# A Basic Helix on an Acidic Groove: Variants of a Minibinder Against a Bacterial Zinc Ribbon Protein

## The two chains and the site

The target was a bacterial protein containing a C4-type zinc ribbon domain.

Target sequence: MNEQIDILIKLQKIETETSRISVILKSVSEKADELDTKLSVSEQTLEAESSLLDELRKKYRSYEADVKDNIFNIEKNQENLRSIKTNEGYQLLLRTIDDLKAKNSQLEDEMIACLNQTEEAEKSIASKKDEYLQLKDQTAVEKHTIKQKSAREKKKLAKLHTEWRTFSERMDPRLLKKINMVKEMTGRSAIARVKDAICEGCNMNIPPQMYNDLQRLDKLESCPYCQRIIYWEKPSN

The binder was a minibinder of 78 residues.

Starting binder sequence: MLLEEIIEELEELLERWIDELDDAVYDIYEDDDDDDDDDDDEEKEAKYRLAMAMRRIILQARRSIRIAQKMLKAELAA

Predicted structure:
């Protein structure tokens, strides 16, 4: 009976440490995911700005082609002025030339605006590329640290699993079955210490007679409230 | 020299510079026939950006000349 109680205490300590390590491993995994997401967002921003730059350059070339077409038409109409014999035809052709020149002035204003936007996009891309490269380097360093910590904690977890198996093989099969049933009901905790007549698993007061019986260590008891296997631990001196 | 003659000479000069910048941009990409890319891509992109910055300056100068001519014409239309 005392050997079985000592095994139960060891199993409780192993379960507590296993839970602590599992929380740590989850935390570092979540941090690694955050780093990957932040880097991915930075990369997507660069792609979007590169696409905008390509669009602006295409728009500029379109305006440039329209200006060249209008210059050709202006020159053609200027040559035709030499052959006009009526004042009305001459004035009409002059108005056509003036309209084309005015249109080209508008197109050149559009080209200036487009080149200003292109310059701003190029500056933004250069700045964000530097930020991306710095973030990439920082992420690589932090992920290396996380990988090392994760490996150390996984080794501790594997050792704890081996210890759990070793101690569980020395248990009464009936008691092991009861432990597994209580674990299913309560999640991970199948056993609880009783301190000052309180079950530390559910924080309820146990009956005074049961608390006295636990102190004698005559037999194993179950908490009447949470069904955990309960034990009393002698004060250390 | 008359003010109108100065303006006309400036406009002719700016048009020549636009043509020269067009040729310079064309020459940047003409050297890509062998296309051993890599190290030259960054330099070619920098040259293109410089040519486009210079073209912006020339277009802004042409706009400024048009504004000045418009203001002068408005003052003389009494």

All structures and effects described here were computed; none was measured by experiment.

The site lay on helices of the target. One stretch supplied Arg57, Tyr60, Arg61 and Glu64, and another ran from Ser105 to Glu122. Its character was mixed: Tyr60, Met111, Ile112 and Leu115 offered apolar or aromatic surface, while Glu64, Glu108, Asp109, Glu119 and Glu122 surrounded it with negative charge.

The binder met this surface almost entirely with its helix 2. Met52 and Leu59 covered the apolar patches, and Arg55, Arg56, Arg62, Arg63 and Arg66 faced the acids. Glu45 paired with the target's Arg57. In helix 1, Asp22 sat near the target's Glu64, a neighbor of the same charge.

## The basic face of helix 2

The first variant carried a single replacement, Arg66→Glu, near the end of helix 2. It was strongly disfavored by the calculation, and the starting design remained the parent. Arg66 had hydrogen-bonded to the target's Ser105 and formed salt bridges with its Glu108 and Asp109. The variant gave no reliable model of the complex, so its new contacts could not be read. The likely reason was charge: glutamate would have set a third acid beside two others.

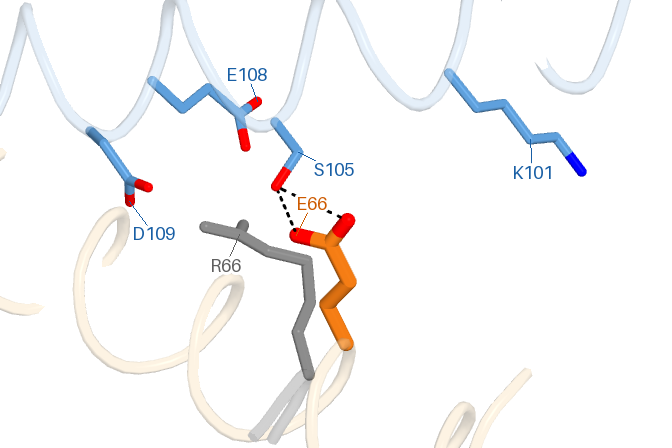
Arg66→Glu near the target's Ser105, Glu108 and Asp109, with the old side chain in gray, the new one in orange and target residues in blue. Here and below, any dashes link polar atoms that lie close in one sampled model; some don't hold up in repeat predictions, and the text doesn't count them.

The next variant combined Glu45→Asp/Met52→Lys/Arg55→Ser/Arg56→Val, along the first half of the contact. Predicted binding was greatly reduced, and the parent stood. In the parent, Glu45 bridged to the target's Arg57, Met52 lay against Tyr60 and Leu115, Arg55 bonded to Tyr60 and Glu64, and Arg56 touched Leu115 while pairing with Glu119. No dependable pose was returned. Losing two positive charges opposite target acids probably contributed, but the four replacements could not be separated.

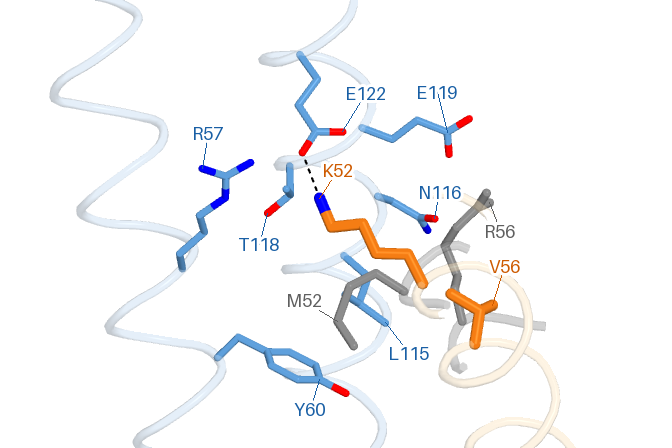
Met52→Lys and Arg56→Val near the target's Tyr60, Leu115 and Glu119.

Ala53→Arg was then tested alone. Predicted binding was improved, and this variant became the new parent. Ala53 had made no steady contact with the target, whereas Arg53 formed a salt bridge with the target's Glu119. The gain was consistent with a positive charge reaching an acid that the short, neutral alanine could not engage.

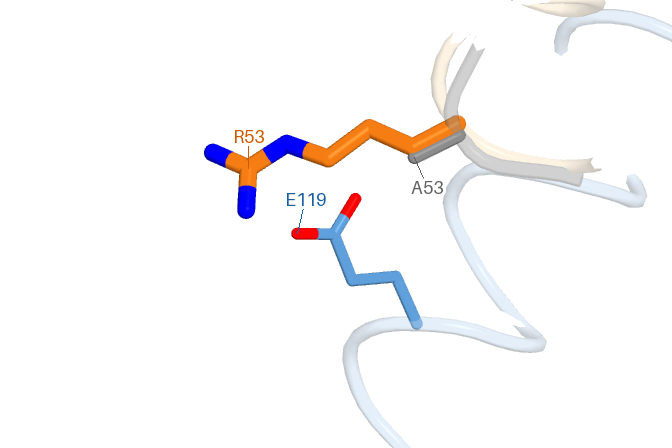
Ala53→Arg beside the target's Glu119.

## Positions away from the contact

Ala74→Ile, close to the binder's C-terminus, left predicted binding essentially unchanged and was not carried forward. Neither side chain touched the target steadily, which fits the lack of effect.

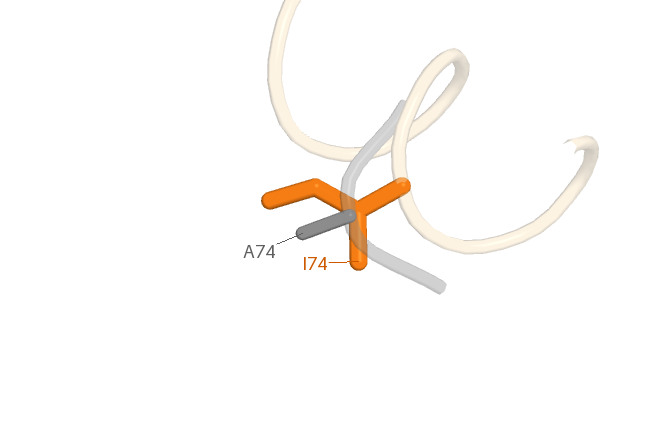
Ala74→Ile, with no target residue close enough to be drawn.

Arg16→Ala, in helix 1, likewise produced no meaningful change, and the parent was kept. Arginine was valuable elsewhere on this binder only where it met the target; at position 16 neither it nor alanine did so.

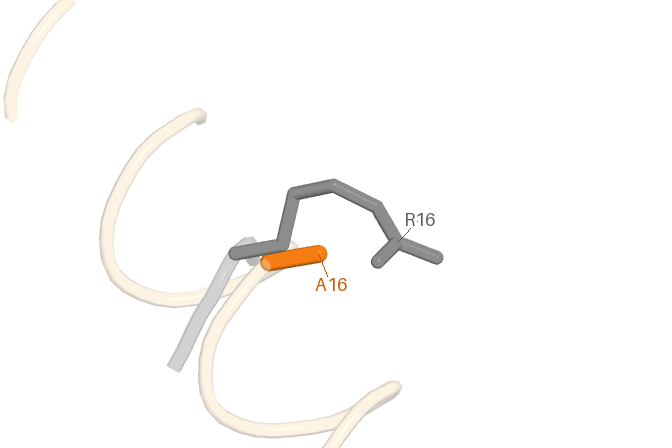
Arg16→Ala, with no target residue close enough to be drawn.

## The center of helix 2

The next variant joined Tyr48→Asn/Met52→Leu/Arg56→Gln/Arg62→Lys. It was strongly disfavored, and the parent was retained. Tyr48 had rested against the target's Arg57 and Met52 against Leu115. Arg56 had touched Leu115, hydrogen-bonded to Asn116 and paired with Glu119, while Arg62 had paired with Glu108. The variant's pose was too uncertain to show what replaced these contacts. Glutamine's lack of charge at position 56 offered a plausible partial reason, though leucine and lysine were milder changes and no single replacement could be blamed.

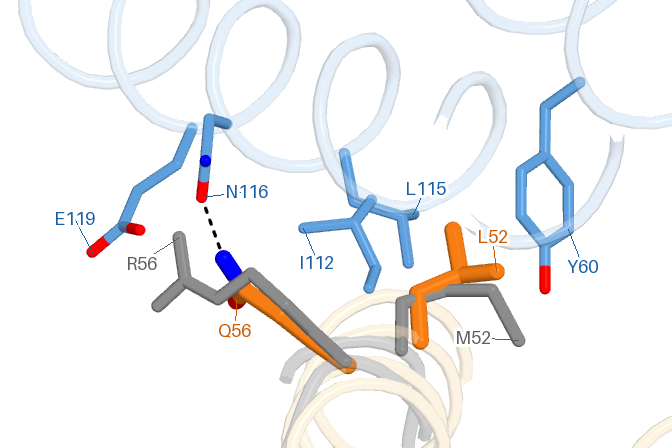
Met52→Leu and Arg56→Gln near the target's Leu115, Asn116 and Glu119.

Arg56→Tyr/Arg62→Gln narrowed the test to two positions. Predicted affinity was again much lower, and the parent did not change. Both replacements removed a positive charge that had faced an acid, Glu119 for Arg56 and Glu108 for Arg62. That loss probably mattered, but without a trustworthy pose the share of each position stayed unknown.

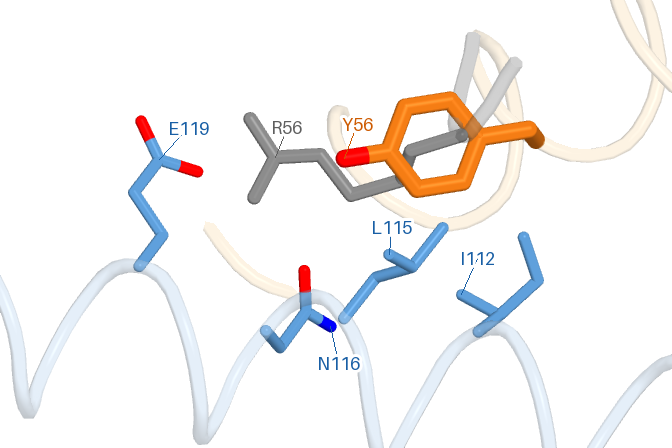
Arg56→Tyr near the target's Ile112, Leu115, Asn116 and Glu119.

Arg53→Gln/Arg56→Tyr kept tyrosine at position 56 but paired it with a different replacement. This variant was disfavored, though less severely, and the parent stayed in place. Here the contacts could be read. Tyr56 still touched the target's Leu115, added contact with Ile112 and Asn116, and kept a hydrogen bond to Asn116. Gln53 made no steady contact. Both salt bridges to Glu119 were gone, so the added aromatic contact apparently did not make up for the lost charge pairing.

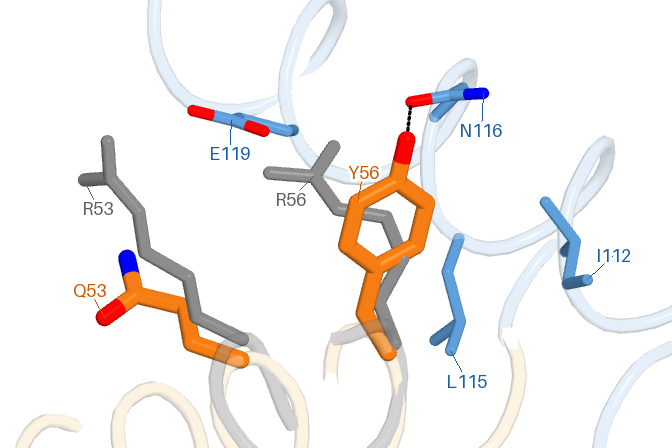
Arg53→Gln and Arg56→Tyr near the target's Leu115, Asn116 and Glu119.

Arg55→Phe/Arg62→Ala followed. Predicted binding fell sharply, and the parent was unchanged. Arg55 had contacted and hydrogen-bonded to the target's Tyr60 and paired with its Glu64; Arg62 had paired with Glu108. Phenylalanine might have suited Tyr60, but neither it nor alanine could answer a nearby acid. This remained an inference, since the modeled complex was not reliable.

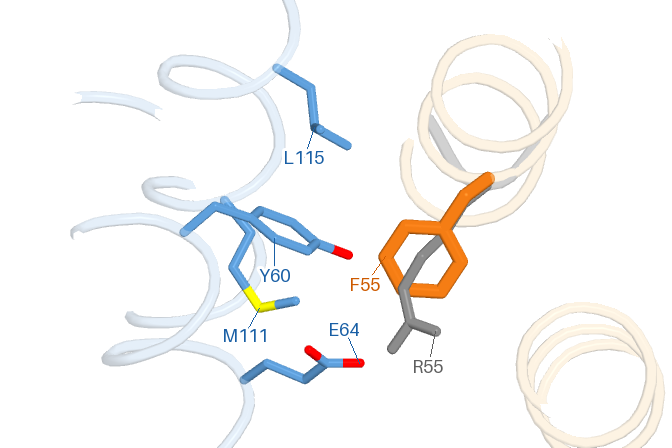
Arg55→Phe near the target's Tyr60 and Glu64, with the variant laid onto the earlier design's pose.

Asp40→Gly/Arg55→Lys changed one residue outside the contact and one within it. The calculation favored the pair, which became the new parent. Lys55 kept every type of contact that Arg55 had made: the hydrogen bond to Tyr60, the contact with its side chain and the salt bridge with Glu64. Position 40 touched nothing steadily before or after. The contacts therefore did not explain the improvement, and neither replacement could claim it.

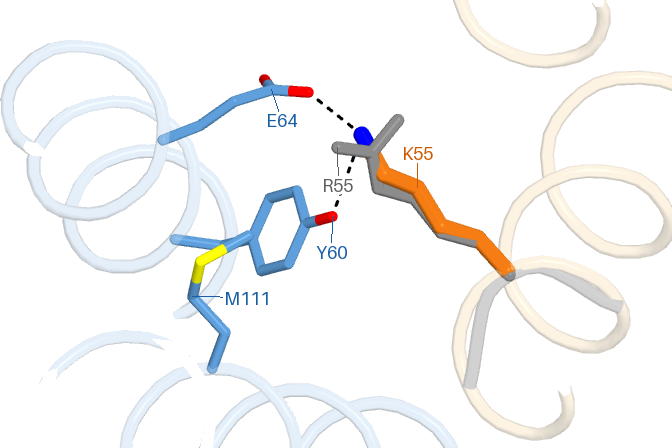
Arg55→Lys near the target's Tyr60, Glu64 and Met111.

## The apolar strip and its Arg57 edge

Gln60→Leu exchanged a polar side chain for an apolar one. Predicted binding was unchanged, and the parent was kept. Both residues lay against the target's Ile112. The hydrogen bond between Lys55 and Tyr60 disappeared from the model, without a clear penalty.

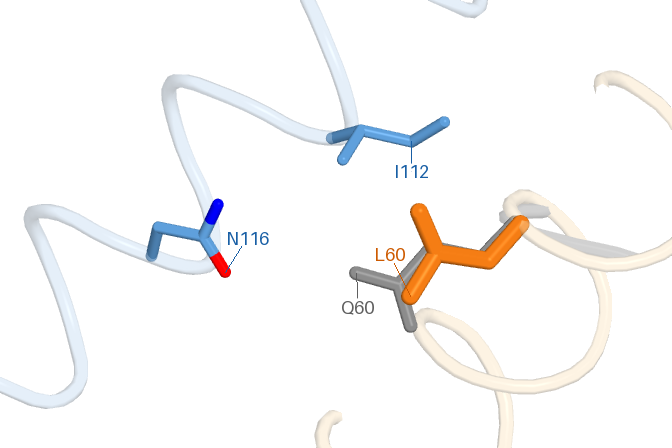
Gln60→Leu near the target's Ile112 and Asn116.

Glu45→Lys, tested alone, reversed the charge at the edge of the interface. Predicted affinity was lower, and the parent stood. Glu45 had paired with the target's Arg57, although it also sat near Glu122, of like charge. Lys45 made no steady contact. Tyr48 lost its contact with Arg57 and Met52 its contact with Tyr60, while Tyr29 gained one with Arg61. Repulsion between lysine and Arg57 was the simplest explanation.

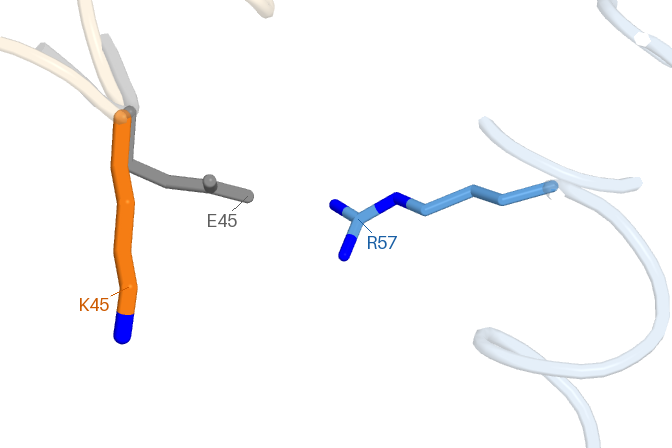
Glu45→Lys near the target's Arg57.

Met52→Gln, also alone, was disfavored, and the parent remained. Gln52 still touched the target's Leu115 but no longer Tyr60. Tyr48 also lost Arg57, and Arg53 lost its salt bridge with Glu119. A polar side chain probably suited this apolar and aromatic spot less well than methionine.

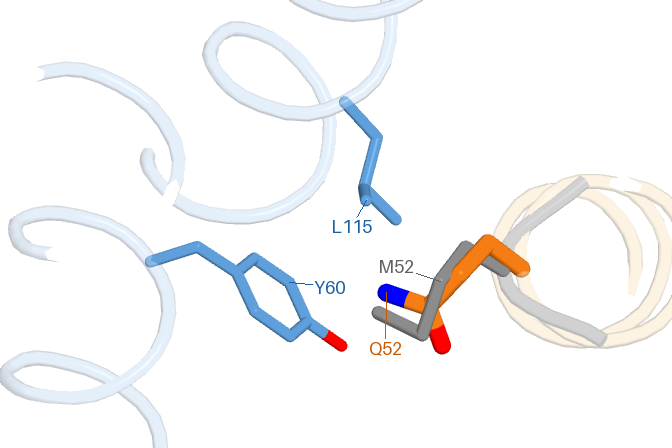
Met52→Gln near the target's Tyr60 and Leu115.

Leu59→Pro was tested in the middle of helix 2. It was strongly disfavored, and the parent held. Leu59 had covered the target's Glu108, Met111 and Ile112. Proline is poorly tolerated inside a helix, so it probably disturbed the element carrying most of the interface; the model gave no confident placement to examine.

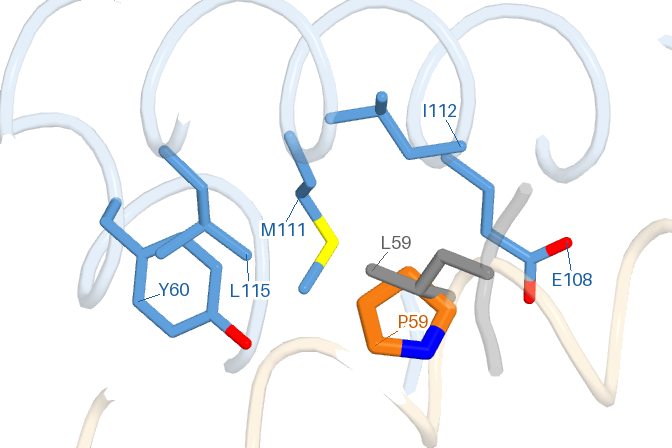
Leu59→Pro near the target's Glu108, Met111 and Ile112.

Gln60→Asn shortened a polar side chain. The calculation found no real difference, and the parent was retained. Asn60 still rested against the target's Ile112, as both glutamine and leucine had done.

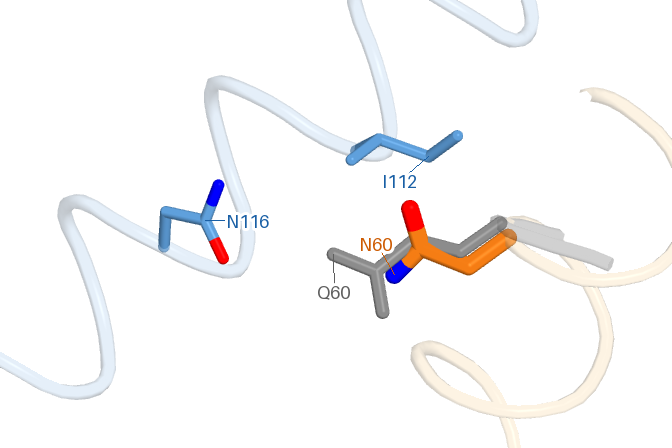
Gln60→Asn near the target's Ile112 and Asn116.

## The Glu119 and Glu122 edge

The next variant united Glu9→Leu/Arg49→Ile/Ile57→Asp/Ala61→Val. Predicted binding was improved, and all four replacements passed into the new parent. Only position 49 touched the target steadily, and both arginine and isoleucine lay against Glu122. Elsewhere, Arg53 gained contact with Glu119 and a salt bridge with Glu122. Asp22 moved out of its unfavorable proximity to Glu64 but lost a salt bridge with Lys68, and Glu45 was no longer close to Glu122. The stronger engagement of Arg53 may have helped, but no single replacement could be credited.

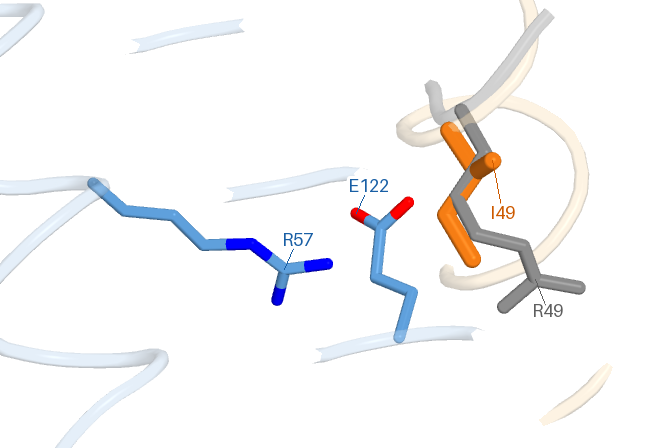
Arg49→Ile near the target's Arg57 and Glu122.

Tyr48→Asp/Met52→Phe/Lys55→Ile/Arg56→Trp came next. Predicted binding was greatly reduced, and the parent was unchanged. Lys55 had touched Tyr60 and paired with Glu64, while Arg56 had contacted Leu115 and Asn116 and paired with Glu119. The larger apolar and aromatic replacements there brought no charge to meet those acids, a probable part of the loss. The pose was not dependable, and the individual effects remained mixed.

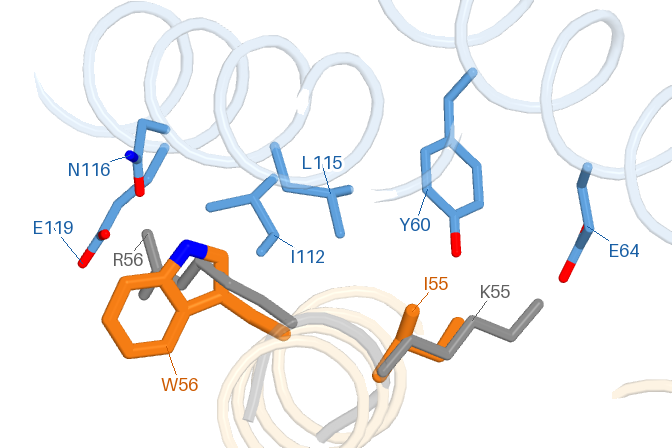
Lys55→Ile and Arg56→Trp near the target's Tyr60, Glu64, Leu115 and Glu119, with the variant laid onto the earlier design's pose.

Glu45→Lys/Met52→Gln/Arg53→Met/Leu59→Ile was then compared with the same parent. It was disfavored and was not carried forward. Lys45 and Met53 made no steady contact, which removed the salt bridges to Arg57, Glu119 and Glu122. Gln52 kept only marginal contact with Leu115 and Thr118. Ile59, by contrast, preserved all the contacts of Leu59. Tyr48 shifted to hydrogen bonds with Arg57 and Glu122, but Ile49 lost Glu122 and Lys55 lost its salt bridge with Glu64. The lost charge pairs probably outweighed Tyr48's new bonds.

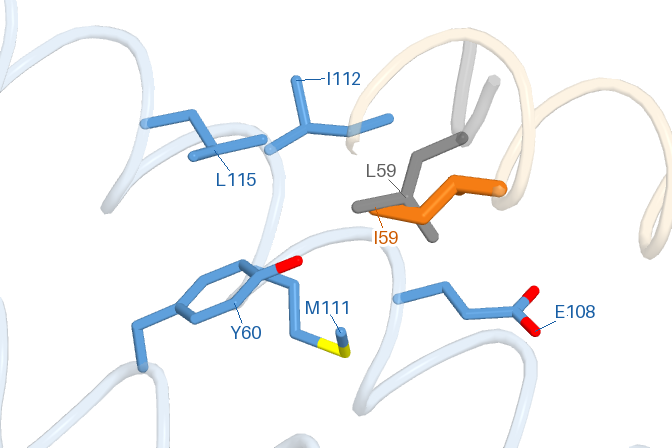
Leu59→Ile near the target's Glu108, Met111, Ile112 and Leu115.

## The best design

The parent of that last comparison was the best design overall. It carried Glu9→Leu, Asp40→Gly, Arg49→Ile, Ala53→Arg, Arg55→Lys, Ile57→Asp and Ala61→Val, and its predicted binding was far better than that of the starting design.

Final binder sequence: MLLEEIIELLEELLERWIDELDDAVYDIYEDDDDDDDDDGDEEKEAKYILAMRMKRDILQVRRSIRIAQKMLKAELAA

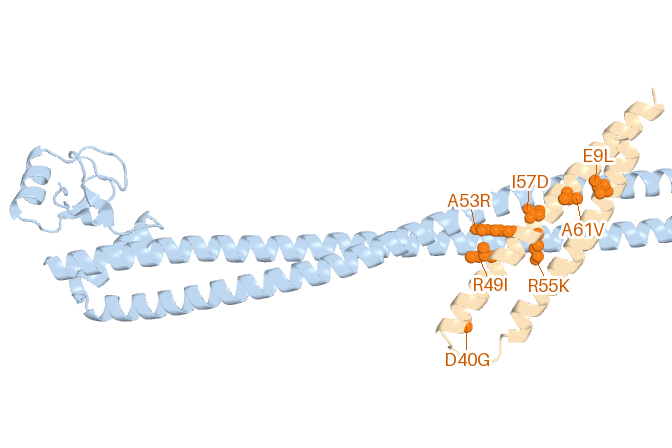
The whole final complex, with the target in pale blue, the binder in pale orange and the side chains that differ from the start as orange spheres.

## What this target wanted from a binder

The predictions favored a helix that laid apolar side chains along the target's Tyr60, Met111, Ile112 and Leu115 and set positive charges against the surrounding acids.

The charged positions gave the clearest lessons. Arginine at 53 improved the prediction on its own, and acid at 66 was heavily penalized. Position 55 accepted arginine or lysine, both of which paired with Glu64. Arginine at 56 and 62 also looked valuable, since every variant that replaced either one was disfavored, but always alongside other changes. At position 45 the need was reversed: glutamate suited the target's Arg57, and lysine alone lowered predicted affinity.

Among the less charged positions, methionine at 52 was preferred to glutamine; lysine, leucine and phenylalanine appeared there only in disfavored combinations and were not judged separately. Leucine suited position 59, where isoleucine kept the same contacts but was never tested alone. Position 60 tolerated glutamine, leucine and asparagine equally. Isoleucine at 49 belonged to a favored group, though its own effect was unknown. Tyr48 touched Arg57, but its replacements were tested only in groups.

The predictions therefore advised against placing acids opposite the target's acids, giving up basic side chains there for neutral ones even when those added contact, setting a positive charge against Arg57, or putting proline within helix 2. Changes at positions 16 and 74, away from the contact, offered little.